Interviewer: The target is the cyanobacterial hydrogenase maturation factor HypA: MHELSLMEAVRDQALAAARAEGARRIAAISLRVGELSGVEVEALRFAFPVVMAGTIAAAAELRIDLEPAECHCAVCEAPFPAPDGCCDCPRCGTISRRLLRGRDLRLLALEVE

The starting antibody Fv, numbered sequentially along each chain, is: VH: QVQLVQSGAEVKKPGSSVKVSCKASGGSFYYYAYSWVRQAPGQGLEWMGGISPYYDTTNYAQKFQGRVTITADESTSTAYMELSSLRSEDTAVYYCARGLNLLSSRPDGLGVWGQGTLVTVSS VL: AIRMTQSPSSVSASVGDRVTITCRASQGIPDYLAWYQQKPGRAPKLLISTATILQSGVPSRFSGGGSGRGFTLTISSLQLEDFATYYCQQYFDYPSTFGQGTKVEIK

Predicted complex (target, then binder):
């Protein structure tokens, strides 16, 4: 399953970061998931306990923040929301080719003990 | 931990091509973007291009457009950079580097670096 | 391409000194800026991403500041292991570009 493998990548990032800080346990993992990344958020949630089993994150809470897509309008020199990846600037009608956010997956924070 | 292990040093003649490999260990190759950065002797860092296996996209610096090809092989977790029509000015250490974020669609901060591959172009 | 200009080109300092390196972009790059340390014969090491975010395992004496076009890297108390060349990188737009580097030399 695509989200299972992706959660394994998240696990590896989280464990490496916790290890670098000398933590013994991870209490929470906060992710930001771009709405245009192609990720099914509920599938990530289902993968989480399976992937974290047997690690210092086994009892961790998963927190997911969905990041809306935004584009930059070069004419208006301003960002604008791009729901569903629609990059037509609402002010001037120009089609933007510059996506500012909405296509990545970031580990925002760990709570560790 | 993840490591990027590059192929060994090469000595090339002007006009030939070189292909440098970058094998990622530690999993998750598909979900990261990879960049190639070179450094001529005594000089700074120069971004050449990058690839995202997840989005199936490549981007090249204009200076190298037409001479550089960046590819990835998921089955071996290996990225490749091929530079053709070599000149003496292409003598440099070539680094591969992995982006910091998962699923990134643009160049990122480069969190993991290969050991570098010296390519010497001489007649 | 977005041009990145670092200053100074080099600095000589003693252990314990505060060192500040500046990086300027030719156009706005919000906070899409990284800092690297490179020691002779070695690959660069990422210190800071997003202009201010210290990477895991990097000593807290390193800090980043700025946004838009002007950015700084500060080493609050220079150590012997901090002798290196430092590079900034913008990753706002293709092609990604680096500053020309700043060599920090220990007196």
């Amino acid at each position: 399953m695509h989200e299972l493998s992706l959660m394994e990548a998240v696990r590896d990032q989280a464990l490496a970061a916790a290890r670098a800080e000398g933590a013994r346990r991870i209490a929470a993992i906060s992710l930001r998931v771009g709405e245009l990344s192609g990720v099914e958020v509920e599938a990530l949630r289902f993968a989480f306990p399976v992937v974290m089993a047997g690690t210092i994150a086994a009892a961790a809470e998963l927190r997911i923040d969905l990041e809306p897509a935004e584009c930059h309008c070069a004419v208006c020199e301003a960002p604008f929301p791009a729901p569903d990846g629609c990059c037509d600037c609402p002010r001037c009608g120009t089609i933007s080719r510059r996506l500012l956010r909405g296509r990545d997956l970031r580990l925002l924070a760990l709570e560790v003990e | 931990q993840v490591q990027l292990v590059q192929s060994g040093a090469e000595v090339k003649k002007p006009g030939s091509s070189v292909k440098v490999s970058c094998k990622a260990s530690g999993g998750s190759f598909y979900y990261y973007a990879y960049s190639w950065v070179r450094q001529a002797p005594g000089q700074g860092l120069e971004w050449m291009g990058g690839i995202s296996p997840y989005y199936d996209t490549t981007n090249y610096a204009q200076k190298f457009q037409g001479r550089v090809t960046i590819t990835a092989d998921e089955s071996t977790s290996t990225a490749y950079m091929e530079l053709s029509s070599l000149r003496s000015e292409d003598t440099a250490v070539y680094y591969c580097a992995r982006g910091l974020n998962l699923l990134s669609s643009r160049p990122d901060g480069l969190g993991v670096w290969g050991q570098g591959t010296l390519v010497t172009v001489s007649s | 391409a977005i041009r990145m200009t670092q200053s100074p080109s080099s600095v000589s300092a003693s252990v314990g000194d505060r060192v500040t390196i500046t990086c300027r972009a030719s156009q706005g790059i919000p906070d899409y800026l990284a800092w690297y340390q490179q020691k002779p014969g070695r690959a660069p090491k990422l210190l800071i991403s997003t202009a201010t975010i210290l990477q895991s395992g990097v000593p807290s004496r390193f800090s980043g500041g700025g946004s838009g076009r002007g950015f700084t890297l500060t080493i609050s108390s220079l150590q012997l292991e901090d002798f290196a060349t430092y590079y900034c990188q913008q990753y706002f737009d293709y092609p990604s570009t680096f500053g020309q580097g700043t060599k920090v030399e220990i007196k």

Designer: All structures and binding effects here are computed estimates that only experiments could confirm.

Interviewer: What happens with VH p.Leu103Phe, VH p.Ser104Trp and VL p.Phe92Val?

Designer: VH Leu103 rests against target Leu6, Asp104 and Leu105, VH Ser104 grazes target Arg103 and Asp104, and VL Phe92 meets target Leu100. Computed binding goes down sharply, and no reliable pose emerges. Two bulkier neighbours may crowd CDR-H3, so the starting design remains our template, the best so far.

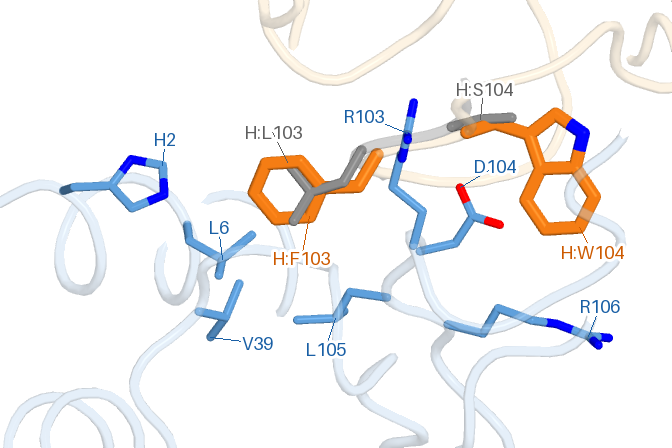
VH p.Leu103Phe and p.Ser104Trp near target Leu6, Arg103 and Asp104, with old side chains gray, new ones orange and target residues blue. Here and below, any dashes link polar atoms that lie close in one sampled model; the discussion ignores those that don't recur across predictions.

Interviewer: And VH p.Tyr55Leu, p.Leu100Arg and p.Ser104Pro?

Designer: VH Tyr55 lies against target Arg103, VH Leu100's backbone hydrogen-bonds to target Gln13, and VH Ser104 makes only glancing contact. This variant is a much poorer predicted binder. The Gln13 bond survives, but VH positions 55 and 104 disengage as the pose shifts. Proline may distort the loop.

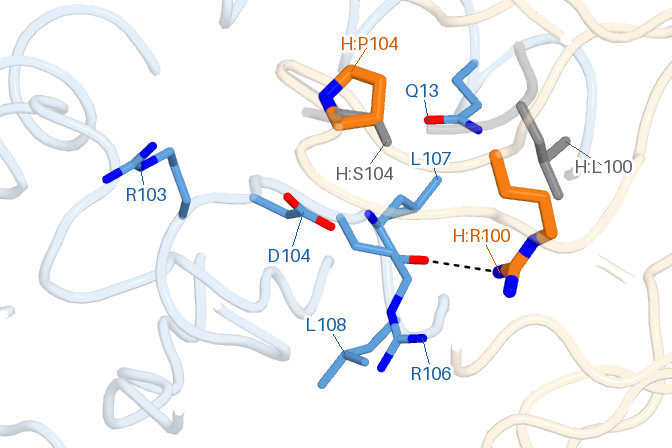
VH p.Leu100Arg and p.Ser104Pro with target Gln13, Arg103 and Asp104.

Interviewer: How about VH p.Tyr54His, p.Leu103Ile and p.Ser105Arg?

Designer: VH Tyr54 touches target His2 and bonds to the Ser37 backbone, VH Leu103 sits by target Leu6, and VH Ser105 meets target Arg103. Computed binding drops steeply, with no dependable pose. Placing arginine beside arginine could be unfavorable, though that mutation isn't isolated.

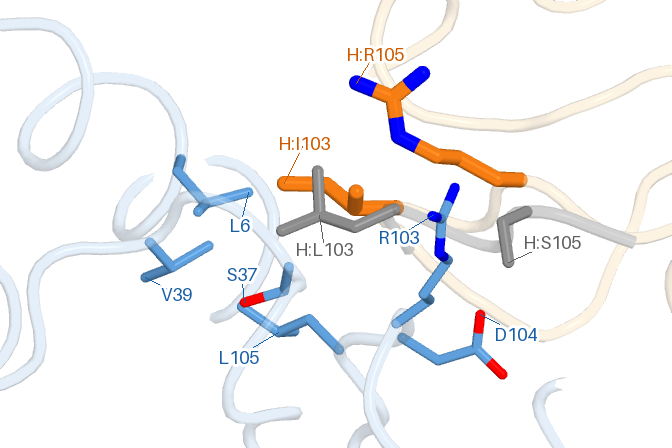
VH p.Leu103Ile and p.Ser105Arg near target Leu6 and Arg103.

Interviewer: What about VH p.Tyr31Asp, VH p.Tyr55Arg and VL p.Tyr91Thr?

Designer: VH Tyr31 bonds to target His2 and covers Ser5 and Leu6. VH Tyr55 leans on target Arg103, while VL Tyr91 has no stable contact. Computed binding goes up, and all three enter the template. VH Asp31 hydrogen-bonds to target His2 and Ser5, and VH Arg55 reaches the target Arg103 backbone. These polar links may outweigh the repulsion between the arginines.

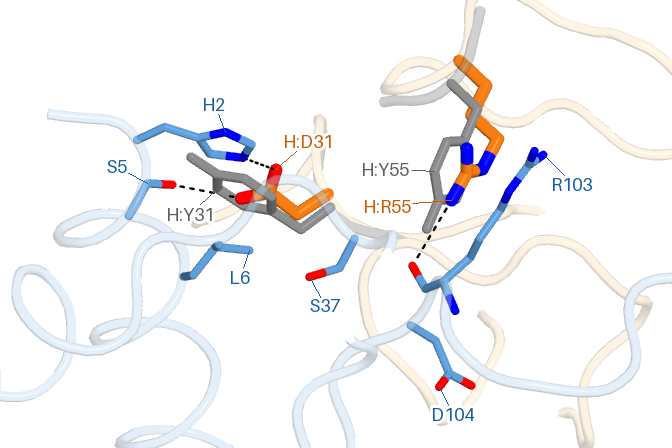
VH p.Tyr31Asp and p.Tyr55Arg with target His2, Ser5 and Arg103.

Interviewer: Suppose we make VH p.Arg55Tyr, p.Leu103Ser and p.Gly111Ala?

Designer: VH Arg55 holds that backbone bond, VH Leu103 contacts target Leu6, and VH Gly111 touches no target residue. The result is a far poorer predicted binder. The antibody shifts, bringing VH Tyr55 to target Pro68 and Glu70. Serine probably cannot supply leucine's hydrophobic contact.

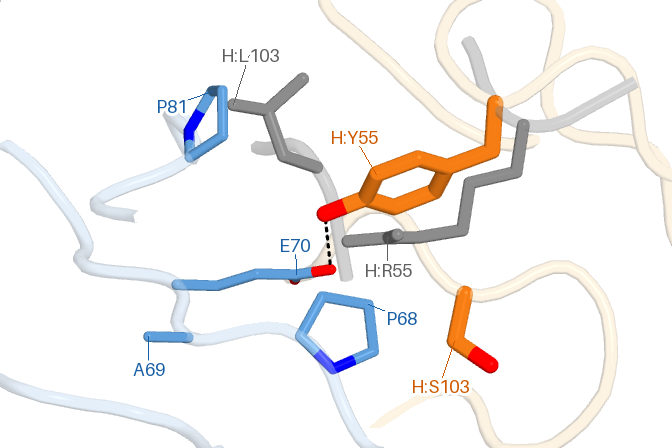
VH p.Leu103Ser and p.Arg55Tyr near target Pro68 and Glu70, with the old binder laid onto the new pose.

Interviewer: And VH p.Leu100Pro, VH p.Ser104Ile and VL p.Ser56Gly?

Designer: VH Leu100 bonds to target Gln13, VH Ser104 brushes target Asp104, and VL Ser56 touches target Ala17. Down goes computed binding, by a wide margin. The Gln13 bond and Ala17 contact disappear. Proline's rigid backbone, lacking an amide hydrogen, may explain the lost bond.

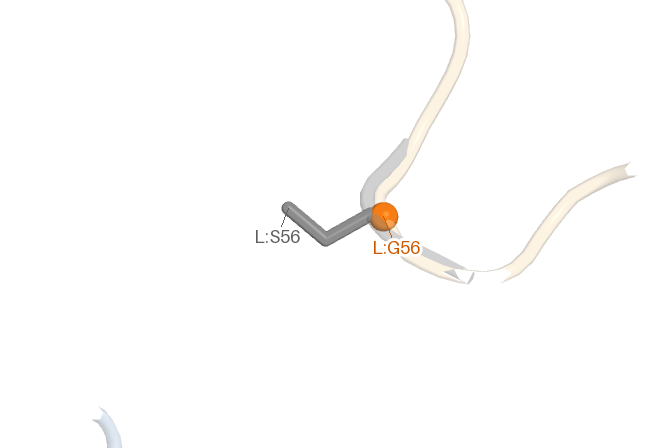
VL p.Ser56Gly, with the old binder laid onto the new pose and no target residue close enough to draw.

Interviewer: What do VH p.Arg55Leu, VH p.Leu100Arg and VL p.Gln55Ile do?

Designer: The VH residues bond to target Arg103 and Gln13, respectively, and VL Gln55 has no lasting contact. Computed binding falls heavily. VH Leu55 still touches target Arg103, but its side chain cannot hydrogen-bond. VH Arg100 keeps the Gln13 bond, yet the pose moves and CDR-H1 loses contacts, which probably contributes.

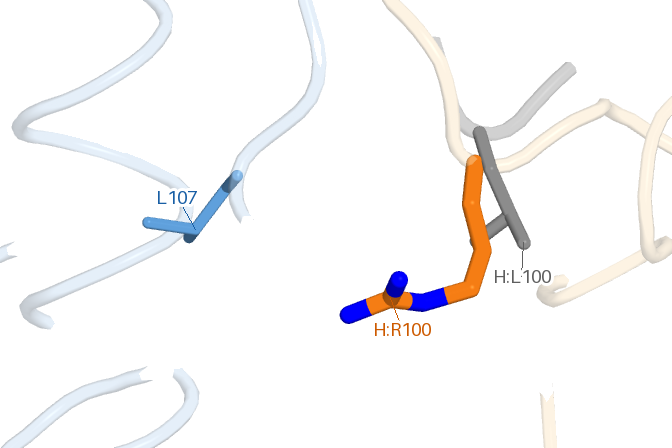
VH p.Leu100Arg near target Leu107.

Interviewer: How do VH p.Leu102Asn, VH p.Arg106Trp and VL p.Ser56Phe fare?

Designer: VH Leu102 nestles against target Leu6, Ala9 and Leu105, pairing backbones with Leu105. VH Arg106 touches target Leu100, and VL Ser56 meets target Ala17. Computed binding is about unchanged, so the template stays. The pose differs, however. VH Asn102 only skims target Gln13, while VL Phe56 settles against target Glu21, Leu110 and Val112, perhaps compensating for the lost packing.

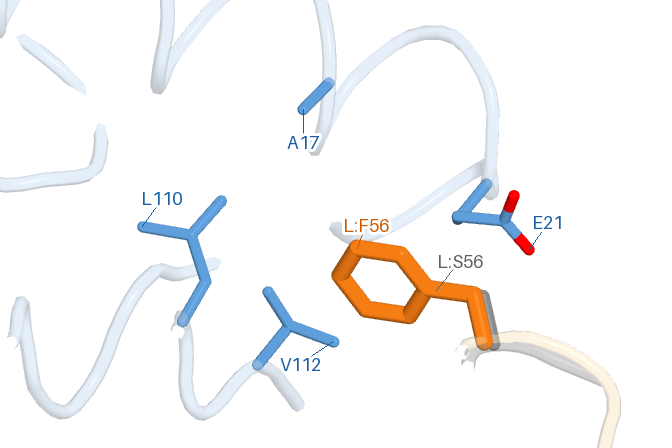
VL p.Ser56Phe with target Glu21, Leu110 and Val112, the old binder laid onto the new pose.

Interviewer: What of VH p.Gly27Ser, VH p.Tyr30Ile and VL p.Pro30Asp?

Designer: VH Gly27 grazes target Asp12, VH Tyr30 makes no regular contact, and VL Pro30 brushes target His72. This is a better predicted binder and becomes the template. VH Ser27 hydrogen-bonds to target Asp12, and VL Asp30 forms a salt bridge with target Arg101. Either could help, since both give a charged target residue a partner.

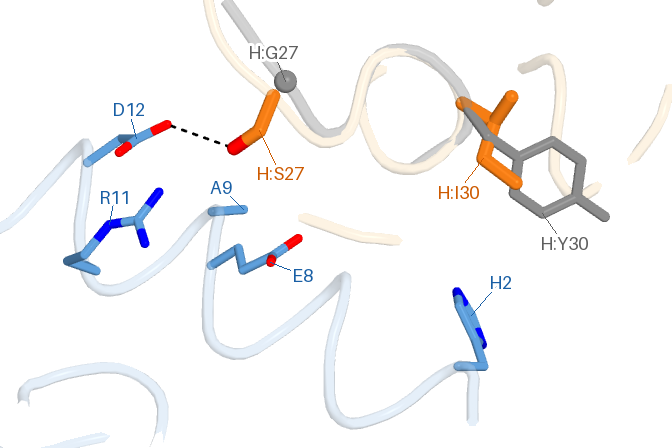
VH p.Gly27Ser and p.Tyr30Ile near target Glu8, Ala9 and Asp12.

Interviewer: And VH p.Ser27Gly, p.Asp56Gly and p.Gly111Asp?

Designer: Only VH Ser27 engages the target, at Asp12. Computed binding goes down. That bond vanishes, the pose shifts, and VH Ser28 loses its bonds to target Ser5 and Ala9. The Ser27 hydroxyl may help position CDR-H1 along this helix.

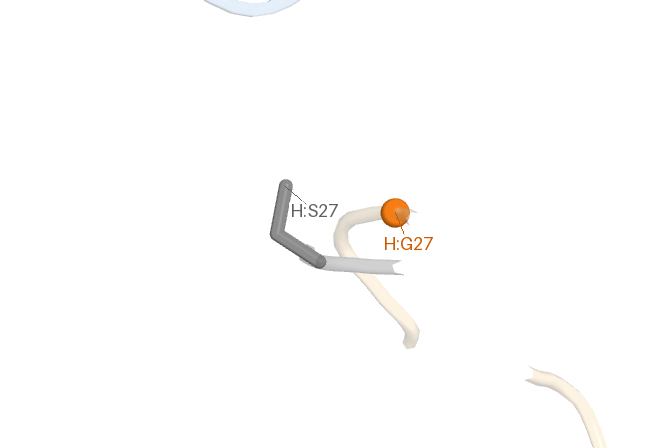
VH p.Ser27Gly, with the old binder laid onto the new pose and no target residue within drawing range.

Interviewer: What if VH p.Ser27Gly comes with VH p.Arg55Tyr and p.Gly111Ala?

Designer: VH Ser27 and Arg55 bond to target Asp12 and Arg103, respectively, while VH Gly111 makes no contact. We get a much poorer predicted binder. VH Tyr55 preserves the Arg103 backbone bond, so weakened CDR-H1 contacts, including the missing Asp12 bond, seem a likelier explanation.

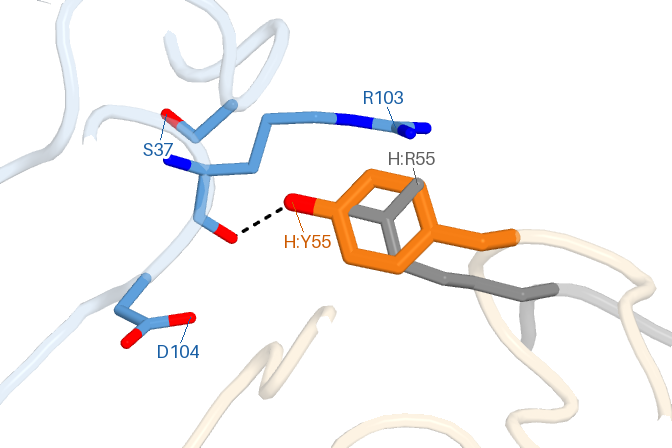
VH p.Arg55Tyr with target Ser37, Arg103 and Asp104.

Interviewer: Consider VH p.Tyr54Ser, p.Arg55Trp and p.Leu103Arg.

Designer: The old residues contact target His2, Arg103 and Leu6, respectively. Computed binding declines. VH Trp55 lies against target Ser37 and Arg103, and VH Arg103 keeps the Leu6 contact while bonding to the target Ser37 backbone. But VH Ser54 no longer reaches target His2, and VH Asp31 loses its bond there, possibly outweighing those gains.

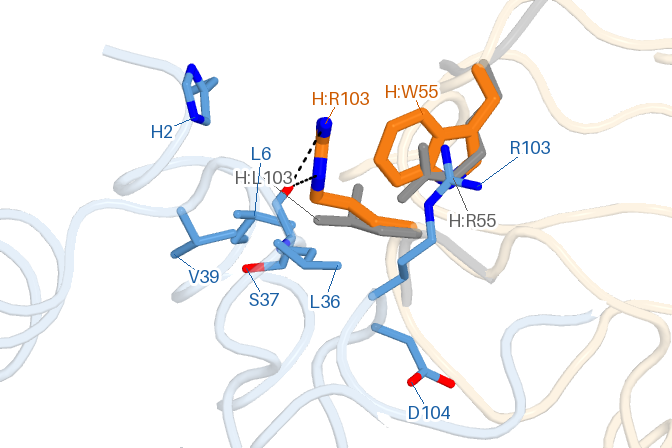
VH p.Leu103Arg and p.Arg55Trp near target Leu6, Ser37 and Arg103.

Interviewer: What comes of VH p.Ser52Leu, VH p.Gly111Asp and VL p.Ile53Ser?

Designer: None of the old residues consistently touches the target. Computed binding goes up, and all three are carried forward. VL Ser53 just reaches target Arg106, so direct contacts explain little. The effect may be indirect: VH Tyr54 gains a bond to target His2 and VH Arg55 one to the target Ser37 backbone, although VL Asp30 loses its salt bridge.

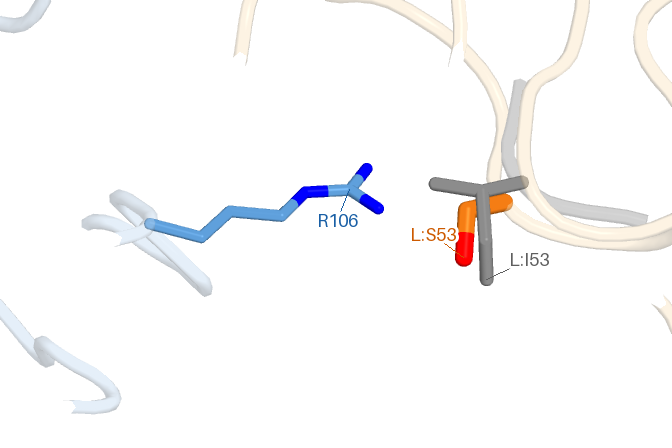
VL p.Ile53Ser beside target Arg106.

Interviewer: And VH p.Leu102Asn with VL p.Ser49Ala and p.Thr50Ile?

Designer: VH Leu102 contacts target Leu6, Ala9 and Leu105. VL Ser49 hydrogen-bonds to target Arg106, which VL Thr50 grazes. The variant is a far poorer predicted binder, without a trustworthy pose. Asparagine probably suits that hydrophobic patch badly, and here there is no VL Phe56 to compensate. Alanine also removes a bonding hydroxyl.

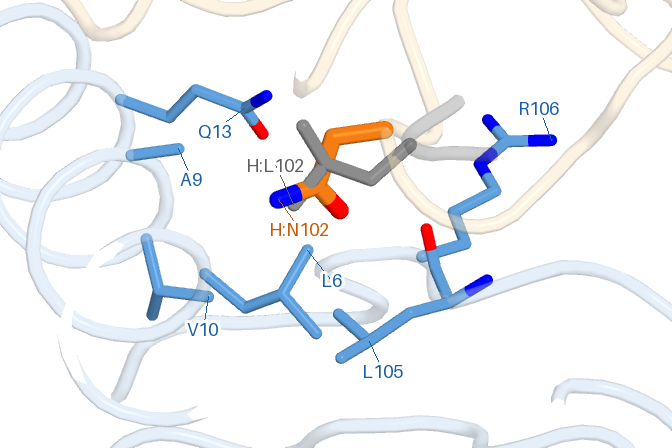
VH p.Leu102Asn near target Leu6, Ala9 and Leu105, with the variant laid onto the earlier pose.

Interviewer: How about VH p.Ser27Tyr, VL p.Tyr32Ile and VL p.Ser53Tyr?

Designer: VH Ser27 bonds to target Asp12, VL Tyr32 to target Arg101 and the Leu100 backbone, and VL Ser53 brushes target Arg106. Computed binding goes down substantially. VH Tyr27 and VL Ile32 make only faint contacts, and VL Tyr53 has no stable one. Two salt bridges return elsewhere, apparently too little to replace the hydrogen bonds.

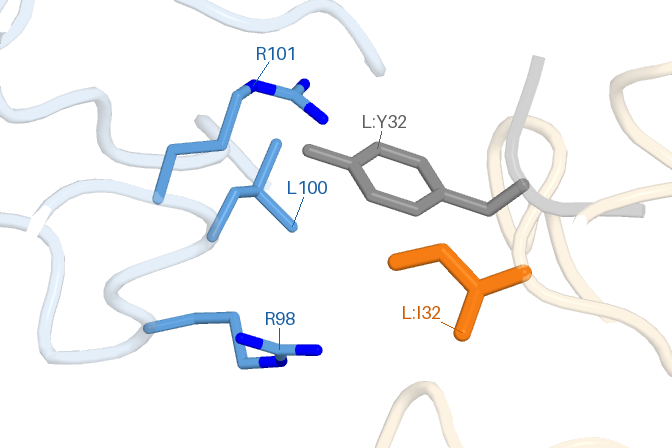
VL p.Tyr32Ile with target Arg98, Leu100 and Arg101.

Interviewer: And VH p.Arg55Asn, VH p.Asp108Ser and VL p.Asp30Glu?

Designer: VH Arg55 bonds to the target Ser37 and Arg103 backbones, VH Asp108 forms a salt bridge with target Arg106, and VL Asp30 skims target Leu100 and Arg101. This makes a much poorer predicted binder. The longer VL Glu30 bridges to target Arg101, but both shortened VH side chains lose contact, which likely costs more.

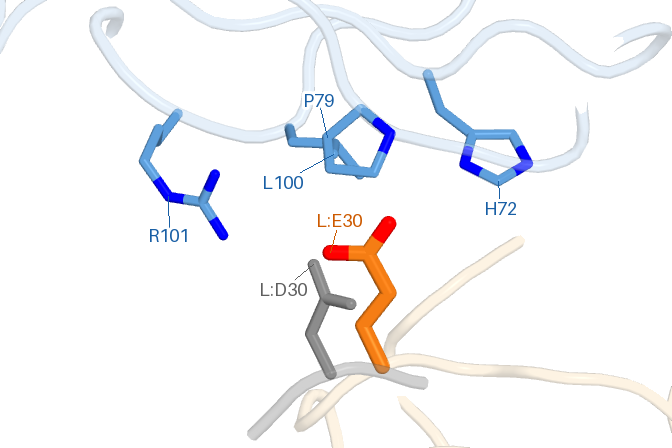
VL p.Asp30Glu near target Leu100 and Arg101.

Interviewer: Which design comes out best overall?

Designer: The template that gained VH p.Ser52Leu, VH p.Gly111Asp and VL p.Ile53Ser. It is a far better predicted binder than the start, with a confidently modelled interface.

Its sequence is: VH: QVQLVQSGAEVKKPGSSVKVSCKASGSSFIDYAYSWVRQAPGQGLEWMGGILPYRDTTNYAQKFQGRVTITADESTSTAYMELSSLRSEDTAVYYCARGLNLLSSRPDGLDVWGQGTLVTVSS VL: AIRMTQSPSSVSASVGDRVTITCRASQGIDDYLAWYQQKPGRAPKLLISTATSLQSGVPSRFSGGGSGRGFTLTISSLQLEDFATYYCQQTFDYPSTFGQGTKVEIK

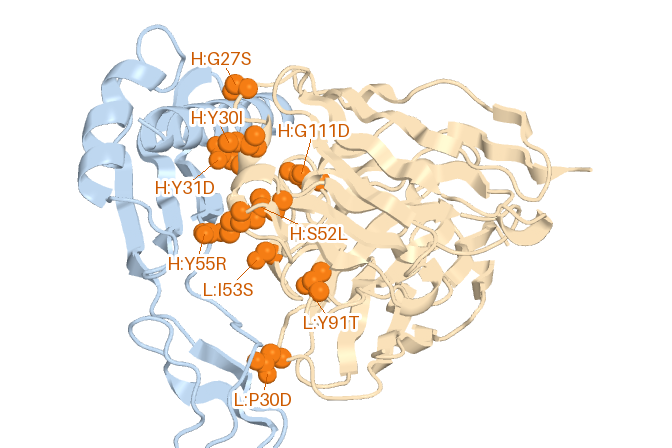
The final complex, with the target pale blue, the binder pale orange and side chains differing from the start as orange spheres.

Interviewer: So what does HypA want from a binder?

Designer: Along the target's first helix, the predictions favor small polar groups, with VH Ser27, Ser28 and Asp31 serving target Asp12, Ser5 and His2. They also favor tyrosines at VH 32 and 54, and leucines at VH 102 and 103 against target Leu6. VH Arg55 supplies a long hydrogen-bond donor for the target's loop backbones.

Around target Leu100, they favor aromatic VL Tyr32 and Phe92. Acidic VL Asp93 and VH Asp108 pair with target Arg98 and Arg106.

They disfavor proline or extra bulk at VH 100 and 104, and trading established hydrogen bonds for isolated salt bridges. Because every variant combines mutations, these preferences remain inferences.